# Side-chain replacements in a nanobody against ribosomal protein bS6

A tyrosine carried on a loop marks the site considered here on bS6, a protein of the bacterial small ribosomal subunit. The starting nanobody gathered both framework and CDR side chains around its ring. All structures and binding effects below are model predictions, and experiments might show otherwise.

Target sequence: MAENGRHEYELVYILHPDMDEEGILALNERLGQIVQEQQGEVTTTELWGRRTLAYPIQKHFEGHYVLHRFLLPPEATGEIDRFLRLNENVLRHLMLRLDK

Starting nanobody: EVQLQESGGGLVQAGGSLRLSCAASGRTDRIYFTGWFRQAPGKEREFVAEISLNGVNTYYADSVKGRFTISRDNAKNTVYLQMNSLKPEDTAVYYCAALKLDREVKGYWGQGTQVTVSS

Predicted structure:
Amino acid sequence: MAENGRHEYELVYILHPDMDEEGILALNERLGQIVQEQQGEVTTTELWGRRTLAYPIQKHFEGHYVLHRFLLPPEATGEIDRFLRLNENVLRHLMLRLDK
Amino acid sequence: EVQLQESGGGLVQAGGSLRLSCAASGRTDRIYFTGWFRQAPGKEREFVAEISLNGVNTYYADSVKGRFTISRDNAKNTVYLQMNSLKPEDTAVYYCAALKLDREVKGYWGQGTQVTVSS
């Protein structure tokens, strides 16, 4: 178990290629607010930029890649998943628990 | 550095079932998404299904929803495609594909396995 019932997670998501920088930053900010509201803490944010995809996702051959790491109570992971699942600009996402 | 090997293809009658396997070997860390594409003769390669590394997120082409199920066994580094209620239109070479996310987006493809559905 991680500190105070929180575990470390890695989250990668791939965003619609037509999102502009302002939209990407706004999404990152909103995700950070949700993490904080769920008693978590974002520890890493990496913007990998627009990348060619090795195979198309939803018929798009490019996407914007973002990586986050955060501490989060495990019962709160569903809220992060729901936020990303409901956003039409999120093509794919994956949350992995890092502490074993 | 990553090799994908498909297996499980073959000839089956319409209405039948097949299970395809995609075994990954080599440097398989950070392969975050693995999926299946298919290509019929004279047609473009098309998306079939995809599964995330944690197995939670699955995606399907409309043409296979309800008939095909993607799953994975991480202990074996293997992704499966269970194909039920097969139709002649499902005849194609099925390719496994994987996305490795390691500061670069790298893609890997298998050699393909033939699926033939007879009426």
């Amino acid at each position: 178990m991680a500190e105070n019932g929180r575990h470390e997670y890695e989250l990668v998501y791939i965003l619609h290629p037509d999102m502009d920088e302002e939209g990407i930053l706004a999404l990152n900010e909103r995700l950070g607010q949700i993490v904080q509201e769920q008693q978590g803490e974002v520890t890493t944010t990496e913007l990998w930029g627009r990348r060619t995809l090795a195979y198309p996702i939803q018929k798009h051959f490019e996407g914007h890649y973002v990586l986050h790491r955060f501490l989060l109570p495990p019962e709160a992971t569903g809220e992060i998943d729901r936020f990303l699942r409901l956003n039409e600009n999120v093509l794919r996402h994956l949350m992995l628990r890092l502490d074993k | 550095e990553v090799q994908l090997q498909e297996s499980g293809g073959g000839l089956v009658q319409a209405g039948g079932s097949l299970r395809l396997s995609c075994a990954a070997s080599g440097r398989t860390d950070r392969i975050y998404f693995t999926g299946w594409f298919r290509q019929a003769p004279g047609k473009e390669r098309e998306f079939v299904a995809e599964i995330s590394l944690n197995g939670v997120n699955t995606y399907y082409a409309d043409s296979v929803k309800g008939r095909f199920t993607i799953s994975r066994d991480n202990a074996k580094n293997t992704v499966y495609l269970q194909m039920n209620s097969l139709k002649p239109e499902d005849t194609a070479v099925y390719y496994c594909a994987a996305l490795k996310l390691d500061r670069e987006v790298k893609g890997y493809w298998g050699q393909g396995t033939q699926v033939t559905v007879s009426s």

Numbering is sequential along each chain and follows no antibody scheme. The tyrosine, target Y55, lay against binder F37, E50, A97, L99 and W109. Binder CDR1 and CDR2 covered the target strands bearing E10, V12 and R92 to L96, while CDR3 reached target W48, R51 and Y65. Each round was compared with the reference, the best design so far, and replacements were carried forward only where stated.

## 1. R103K

Binder R103, in CDR3, only grazed target W48 and R51. R103K, when compared with the reference, produced about equivalent predicted binding, and the starting design was kept. The lysine made a backbone hydrogen bond to target R51. One long cationic side chain apparently served as well as another in this setting.

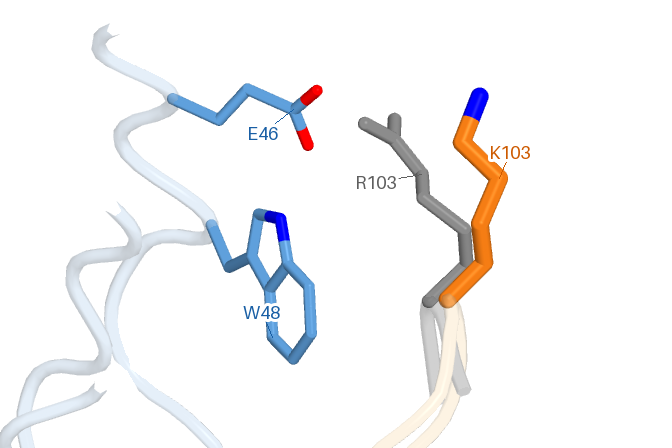
R103K near target E46 and W48, with the old side chain in gray, the new one in orange and target residues in blue. Each close-up shows one of several predicted models, with close polar atoms joined by dashes; a bond that most other predictions lack is treated as absent in the text.

## 2. N57D

The binder was altered by N57D in CDR2, where the asparagine had lightly brushed target D81, R85, H93 and L94. Its predicted grip was thereby tightened, and the variant became the reference. The aspartate formed a salt bridge with R85 on a target helix. Adding charge with little change of shape probably turned a passing contact into an attraction, despite the nearby target D81.

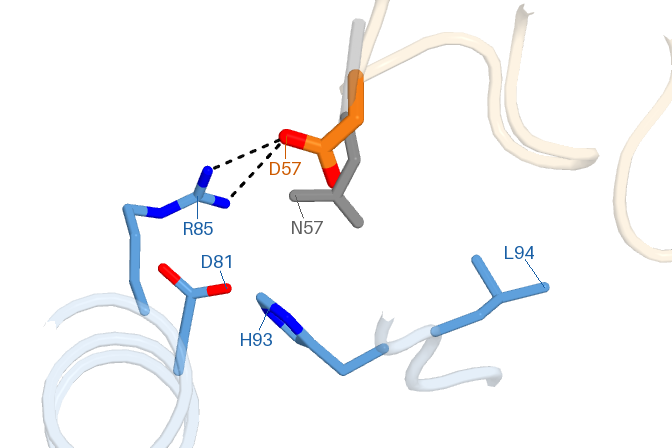
N57D beside target D81, R85, H93 and L94.

## 3. V105I

Binder V105, in CDR3, rested against target W48 and Y65. The V105I variant gained predicted affinity and was carried forward. Isoleucine contacted target I14, R51, L53 and Y65, and binder L101 and D102 gained backbone hydrogen bonds to target Y65. The extra carbon plausibly filled a largely hydrophobic recess and helped to seat the loop.

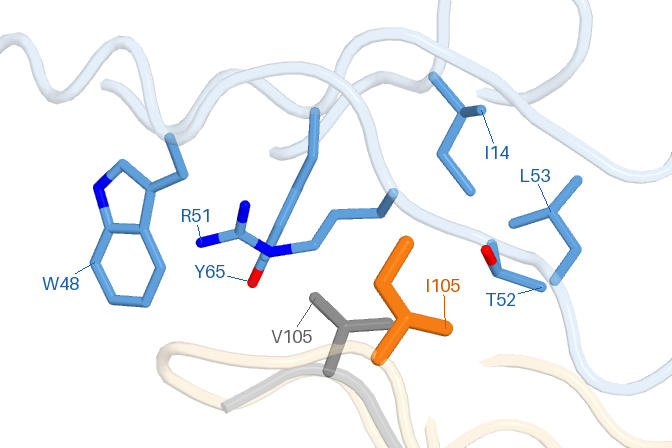
V105I among target I14, W48, R51, L53 and Y65.

## 4. R103S

Binder R103 now lay against target W48 and made a backbone hydrogen bond to target R51. Taken on its own, R103S appeared to disfavor predicted binding strongly. Serine scarcely reached target W48, and the backbone bonds from CDR3 to target Y65 disappeared. A long side chain against the indole may have helped to hold the loop in place.

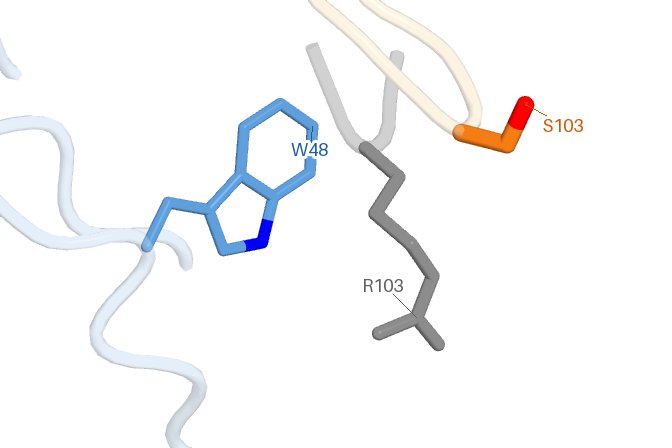
R103S next to target W48.

## 5. Y32S and D57L

Binder Y32, in CDR1, hydrogen-bonded to target E10 and covered target V12, L94 and L96, while binder D57 paired with target R85. Y32S with D57L was predicted to give a far poorer binder than the reference. Serine kept only a glancing contact with target L94, and leucine met target H93 without the salt bridge. Either loss could have been costly, and this round did not separate them.

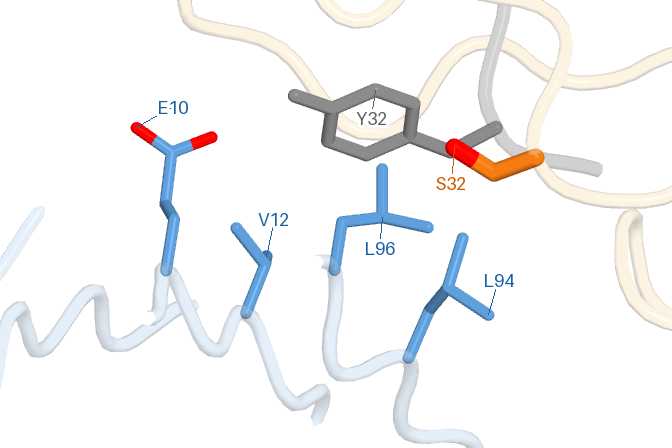
Y32S with target E10, V12, L94 and L96.

## 6. F33N and D57S

Binder F33, in CDR1, lay across target R92, H93 and L94, and binder D57 bridged to target R85. F33N with D57S, when compared with the reference, produced much looser predicted binding. Asparagine retained only target L94, and serine hardly engaged target R85 or H93. Aromatic packing and a charge pair vanished together, so the cost could not be assigned to either.

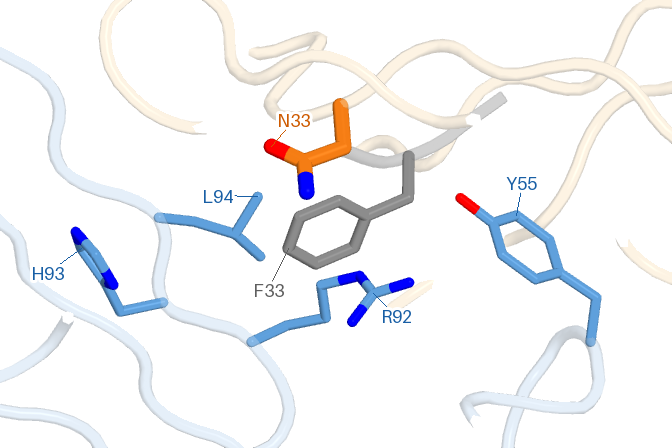
F33N with target Y55, R92, H93 and L94.

## 7. Y32N

The binder was altered by Y32N alone, replacing the ring that spanned target E10, V12, L94 and L96. Its modelled grip was thereby greatly loosened. Asparagine touched only target L94, and the hydrogen bond to target E10 was gone. Like serine, it was probably too short and polar for a position where tyrosine both covered hydrophobic residues and reached a carboxylate.

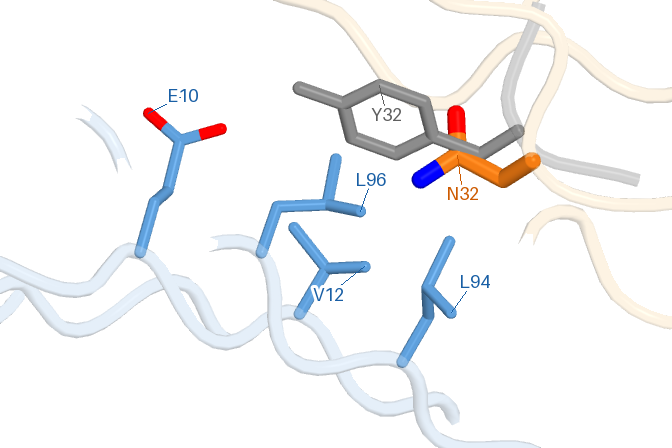
Y32N facing target E10, V12, L94 and L96.

## 8. E50W and R103F

Binder E50, in CDR2, hydrogen-bonded to target Y55 and formed a salt bridge with target R92; binder R103 contacted target W48 and R51. The variant with E50W and R103F lost much of its predicted affinity. The pose shifted, with tryptophan against target I57 and F61, while phenylalanine kept only the backbone bond to target R51. Bulk in place of a well-paired glutamate may have displaced the binder, although neither replacement was tested alone.

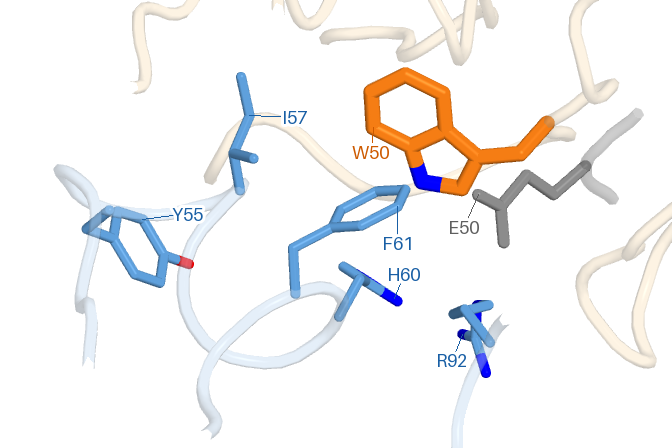
E50W among target Y55, I57, H60, F61 and R92.

## 9. T34S

Binder T34, in CDR1, made only marginal contact with target Y55. Taken on its own, T34S appeared to disfavor computed binding strongly. Serine was just as peripheral, and the contacts did not explain the result.

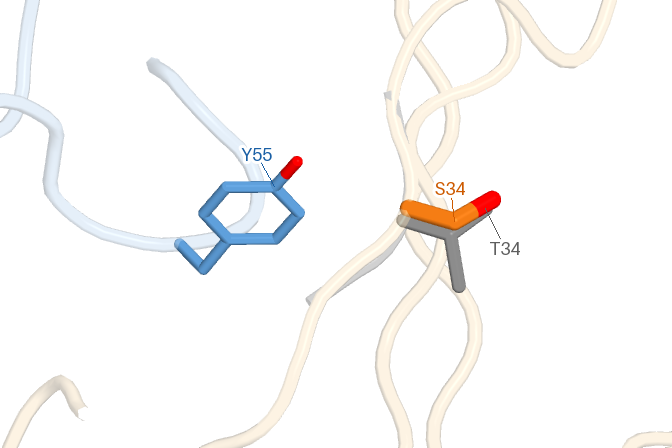
T34S near target Y55.

## 10. S52T and K106T

Binder S52, in CDR2, skimmed target L94, whereas binder K106, in CDR3, had no lasting partner on the target. S52T with K106T was predicted to give a better binder than the reference, and both were carried forward. Binder T52 settled against target L94, and binder N54 gained contact with target L96 and a hydrogen bond to the backbone of target M95. Binder T106 remained unengaged. The added methyl at position 52 offered a plausible explanation, but its effect was not isolated.

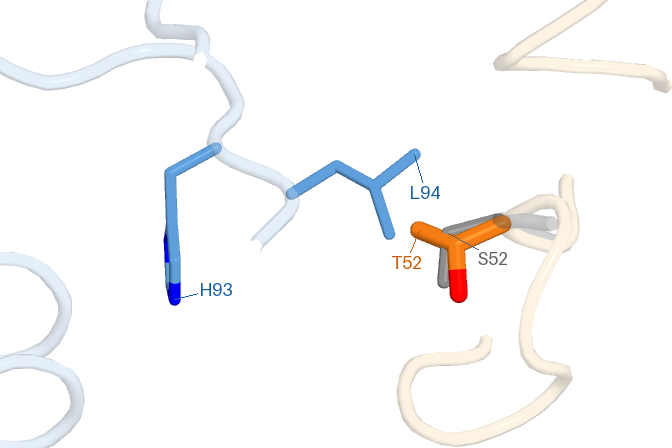
S52T beside target H93 and L94.

## 11. L99G

Binder L99, in CDR3, leaned on target Y55. L99G, when compared with the reference, produced much looser predicted binding. Glycine hardly reached target A54 or Y55, and binder F33 moved from target H93 and L94 toward target I14 and Y55. Removing the side chain probably left a gap, which the phenylalanine approached at the expense of its own contacts.

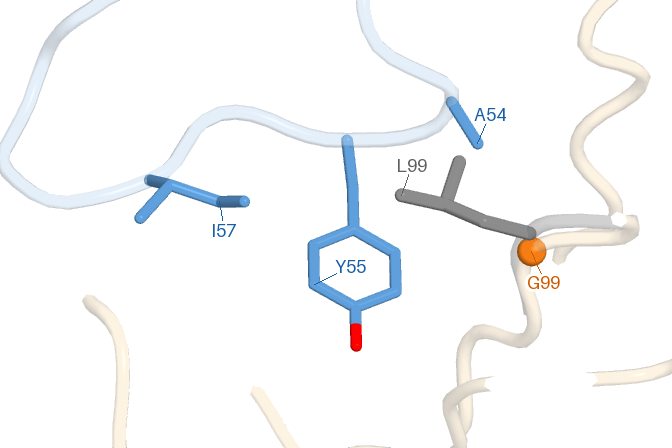
L99G with target A54, Y55 and I57.

## 12. F33M and L101D

The binder was altered by F33M and L101D. The phenylalanine had covered target R92, H93 and L94, and the CDR3 leucine had touched target V12 and Y65, with a backbone hydrogen bond to the latter. The predicted grip was greatly loosened. Methionine lay against target Y55, I57 and R92, while aspartate sat close to target E10. Repulsion between carboxylates and lost strand packing may both have contributed.

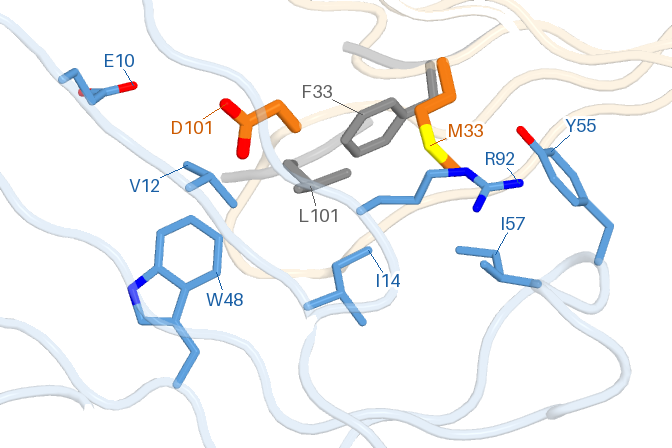
F33M and L101D with target E10, V12, I14, W48, Y55, I57 and R92.

## 13. R103W

Binder R103 rested on target W48 and made a backbone hydrogen bond to target R51, close to that residue's like charge. The R103W variant suffered a large loss of predicted affinity. Tryptophan still met target W48, but the backbone bond was lost, as was a salt bridge from binder E104 to target R51. Contact with the indole thus seemed insufficient, perhaps because the rigid ring unsettled the loop.

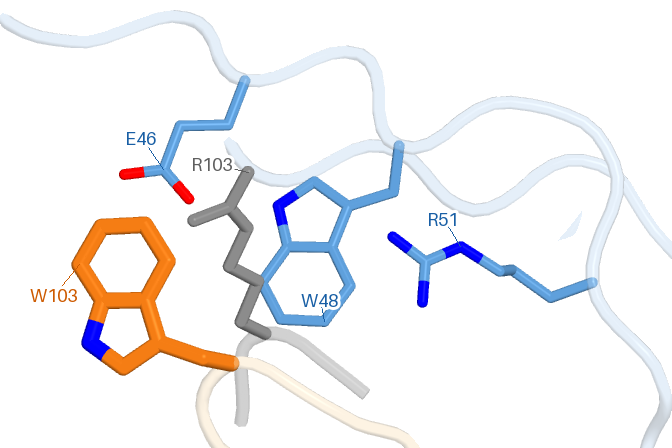
R103W near target E46, W48 and R51.

## 14. I105V

Binder I105 sat among target I14, R51, L53 and Y65. Taken on its own, the reversion I105V appeared to disfavor predicted binding strongly. Valine exchanged target I14 and L53 for W48, and the backbone bonds from binder L101 and D102 to target Y65 disappeared. This mirrored round 3 and supported the inference that the longer side chain seated CDR3.

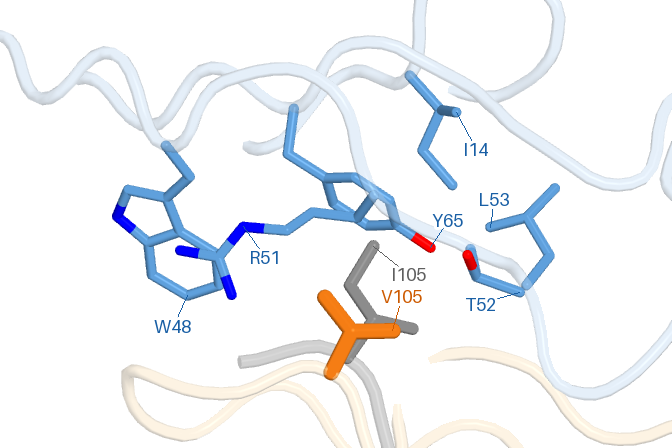
I105V among target I14, W48, R51, L53 and Y65.

## 15. L99I

L99I exchanged the binder leucine lying against target Y55 for its isomer. The result was predicted to be a far poorer binder than the reference. Isoleucine contacted both target A54 and Y55, yet binder F33 left target H93 and CDR3 lost its backbone bonds to target Y65. As with glycine, a change of shape here seemed to disturb neighboring contacts, even though hydrophobicity was now preserved.

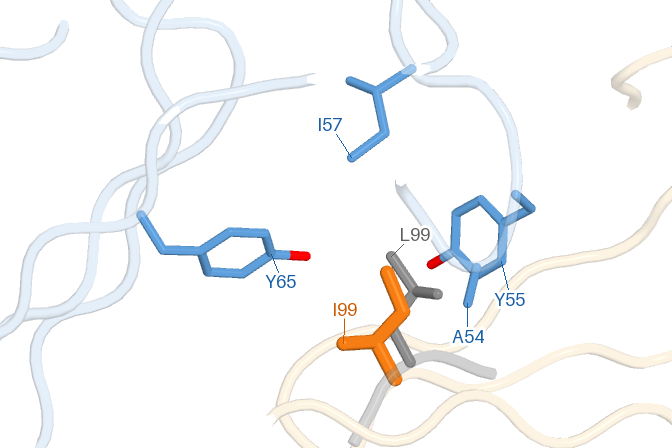
L99I with target A54, Y55, I57 and Y65.

## 16. R103K and G107T

In CDR3, binder R103 engaged target W48 and R51, and binder G107 just brushed target A54. R103K with G107T, when compared with the reference, produced much looser predicted binding. Lysine only grazed target R51, threonine pressed against target A54, and binder F37 and E50 lost packing against target P56 and R92, respectively. The tolerance of lysine in round 1 pointed toward crowding by threonine, but the reference had since changed, so either could have been responsible.

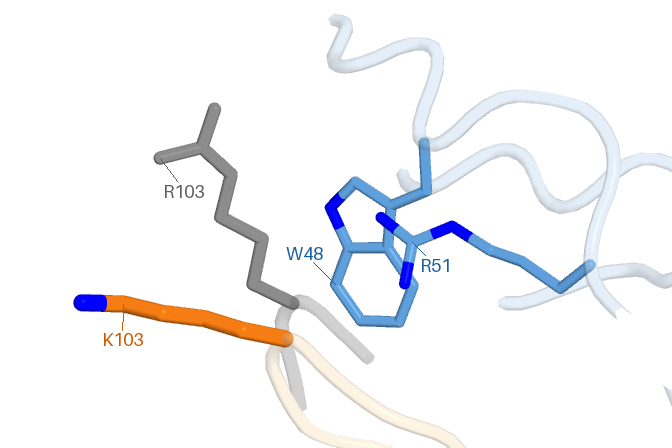
R103K beside target W48 and R51.

## 17. N54W and L99Y

The binder was altered by N54W and L99Y. The CDR2 asparagine had touched target L94 and L96 and hydrogen-bonded to the backbone of target M95, while the leucine had adjoined target Y55. The computed grip was greatly loosened. The complex could not be modelled reliably, leaving the new contacts unknown. The larger aromatic side chains may simply not have fitted.

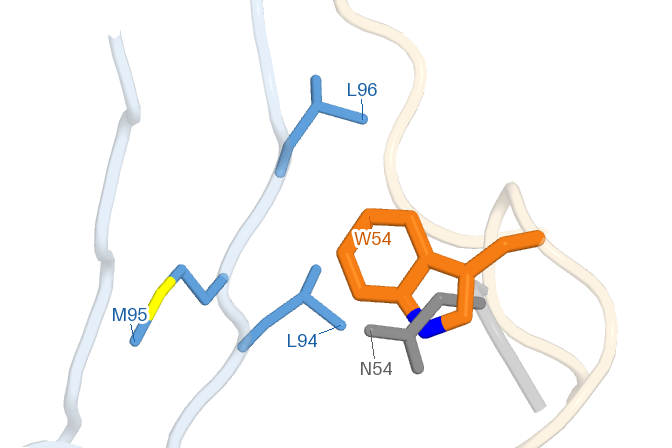
N54W with target L94, M95 and L96.

## 18. A98V

Binder A98, in CDR3, was scarcely in contact with target Y55. The A98V variant lost much of its predicted affinity. Valine engaged the tyrosine no better, while binder F33 left target H93 and the CDR3 backbone bonds to target Y65 were lost. The effect was probably indirect, with added bulk at the base of the loop altering its path.

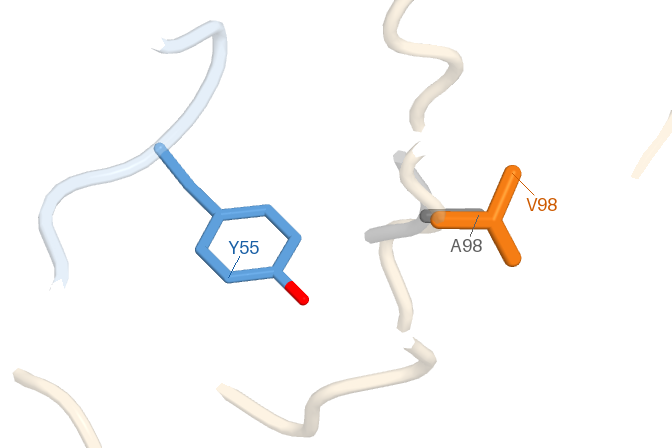
A98V near target Y55.

## The final design and the preferences of the site

The best design was that of round 10, carrying S52T, N57D, V105I and K106T. It was predicted to bind far better than the starting nanobody, and its interface was modelled with confidence.

Final nanobody: EVQLQESGGGLVQAGGSLRLSCAASGRTDRIYFTGWFRQAPGKEREFVAEITLNGVDTYYADSVKGRFTISRDNAKNTVYLQMNSLKPEDTAVYYCAALKLDREITGYWGQGTQVTVSS

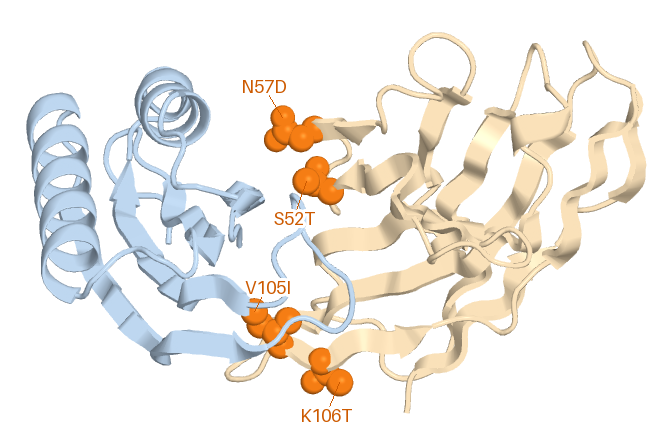
The whole final complex, with the target in pale blue, the binder in pale orange and side chains that differ from the start as orange spheres.

The predictions favored a close enclosure of target Y55, with leucine at binder position 99 alongside the unvaried F37, A97 and W109. Binder E50 linked that tyrosine to target R92. Over the target strands, they favored tyrosine at binder position 32, combining hydrophobic cover with a hydrogen bond to target E10. Binder F33 and T52 added packing on target L94, although they, like E50, were changed only in paired replacements.

Elsewhere, the predictions favored aspartate at binder position 57, opposite target R85, and isoleucine at binder position 105, long enough to reach target I14 and L53. Binder position 103 suited a long cationic side chain, with arginine the safest choice, and binder L101 supplied hydrophobic contact with target V12 and Y65.

The predictions argued against small polar residues in place of the CDR1 aromatics and, less certainly, against bulky rings at binder positions 50 and 54 or an acid near target E10. Even the conservative replacements T34S, A98V and L99I were computed to be costly. Many unfavorable variants lost backbone hydrogen bonds between CDR3 and target Y65, which suggested that a side chain had to preserve the seating of that loop as well as make its own contacts.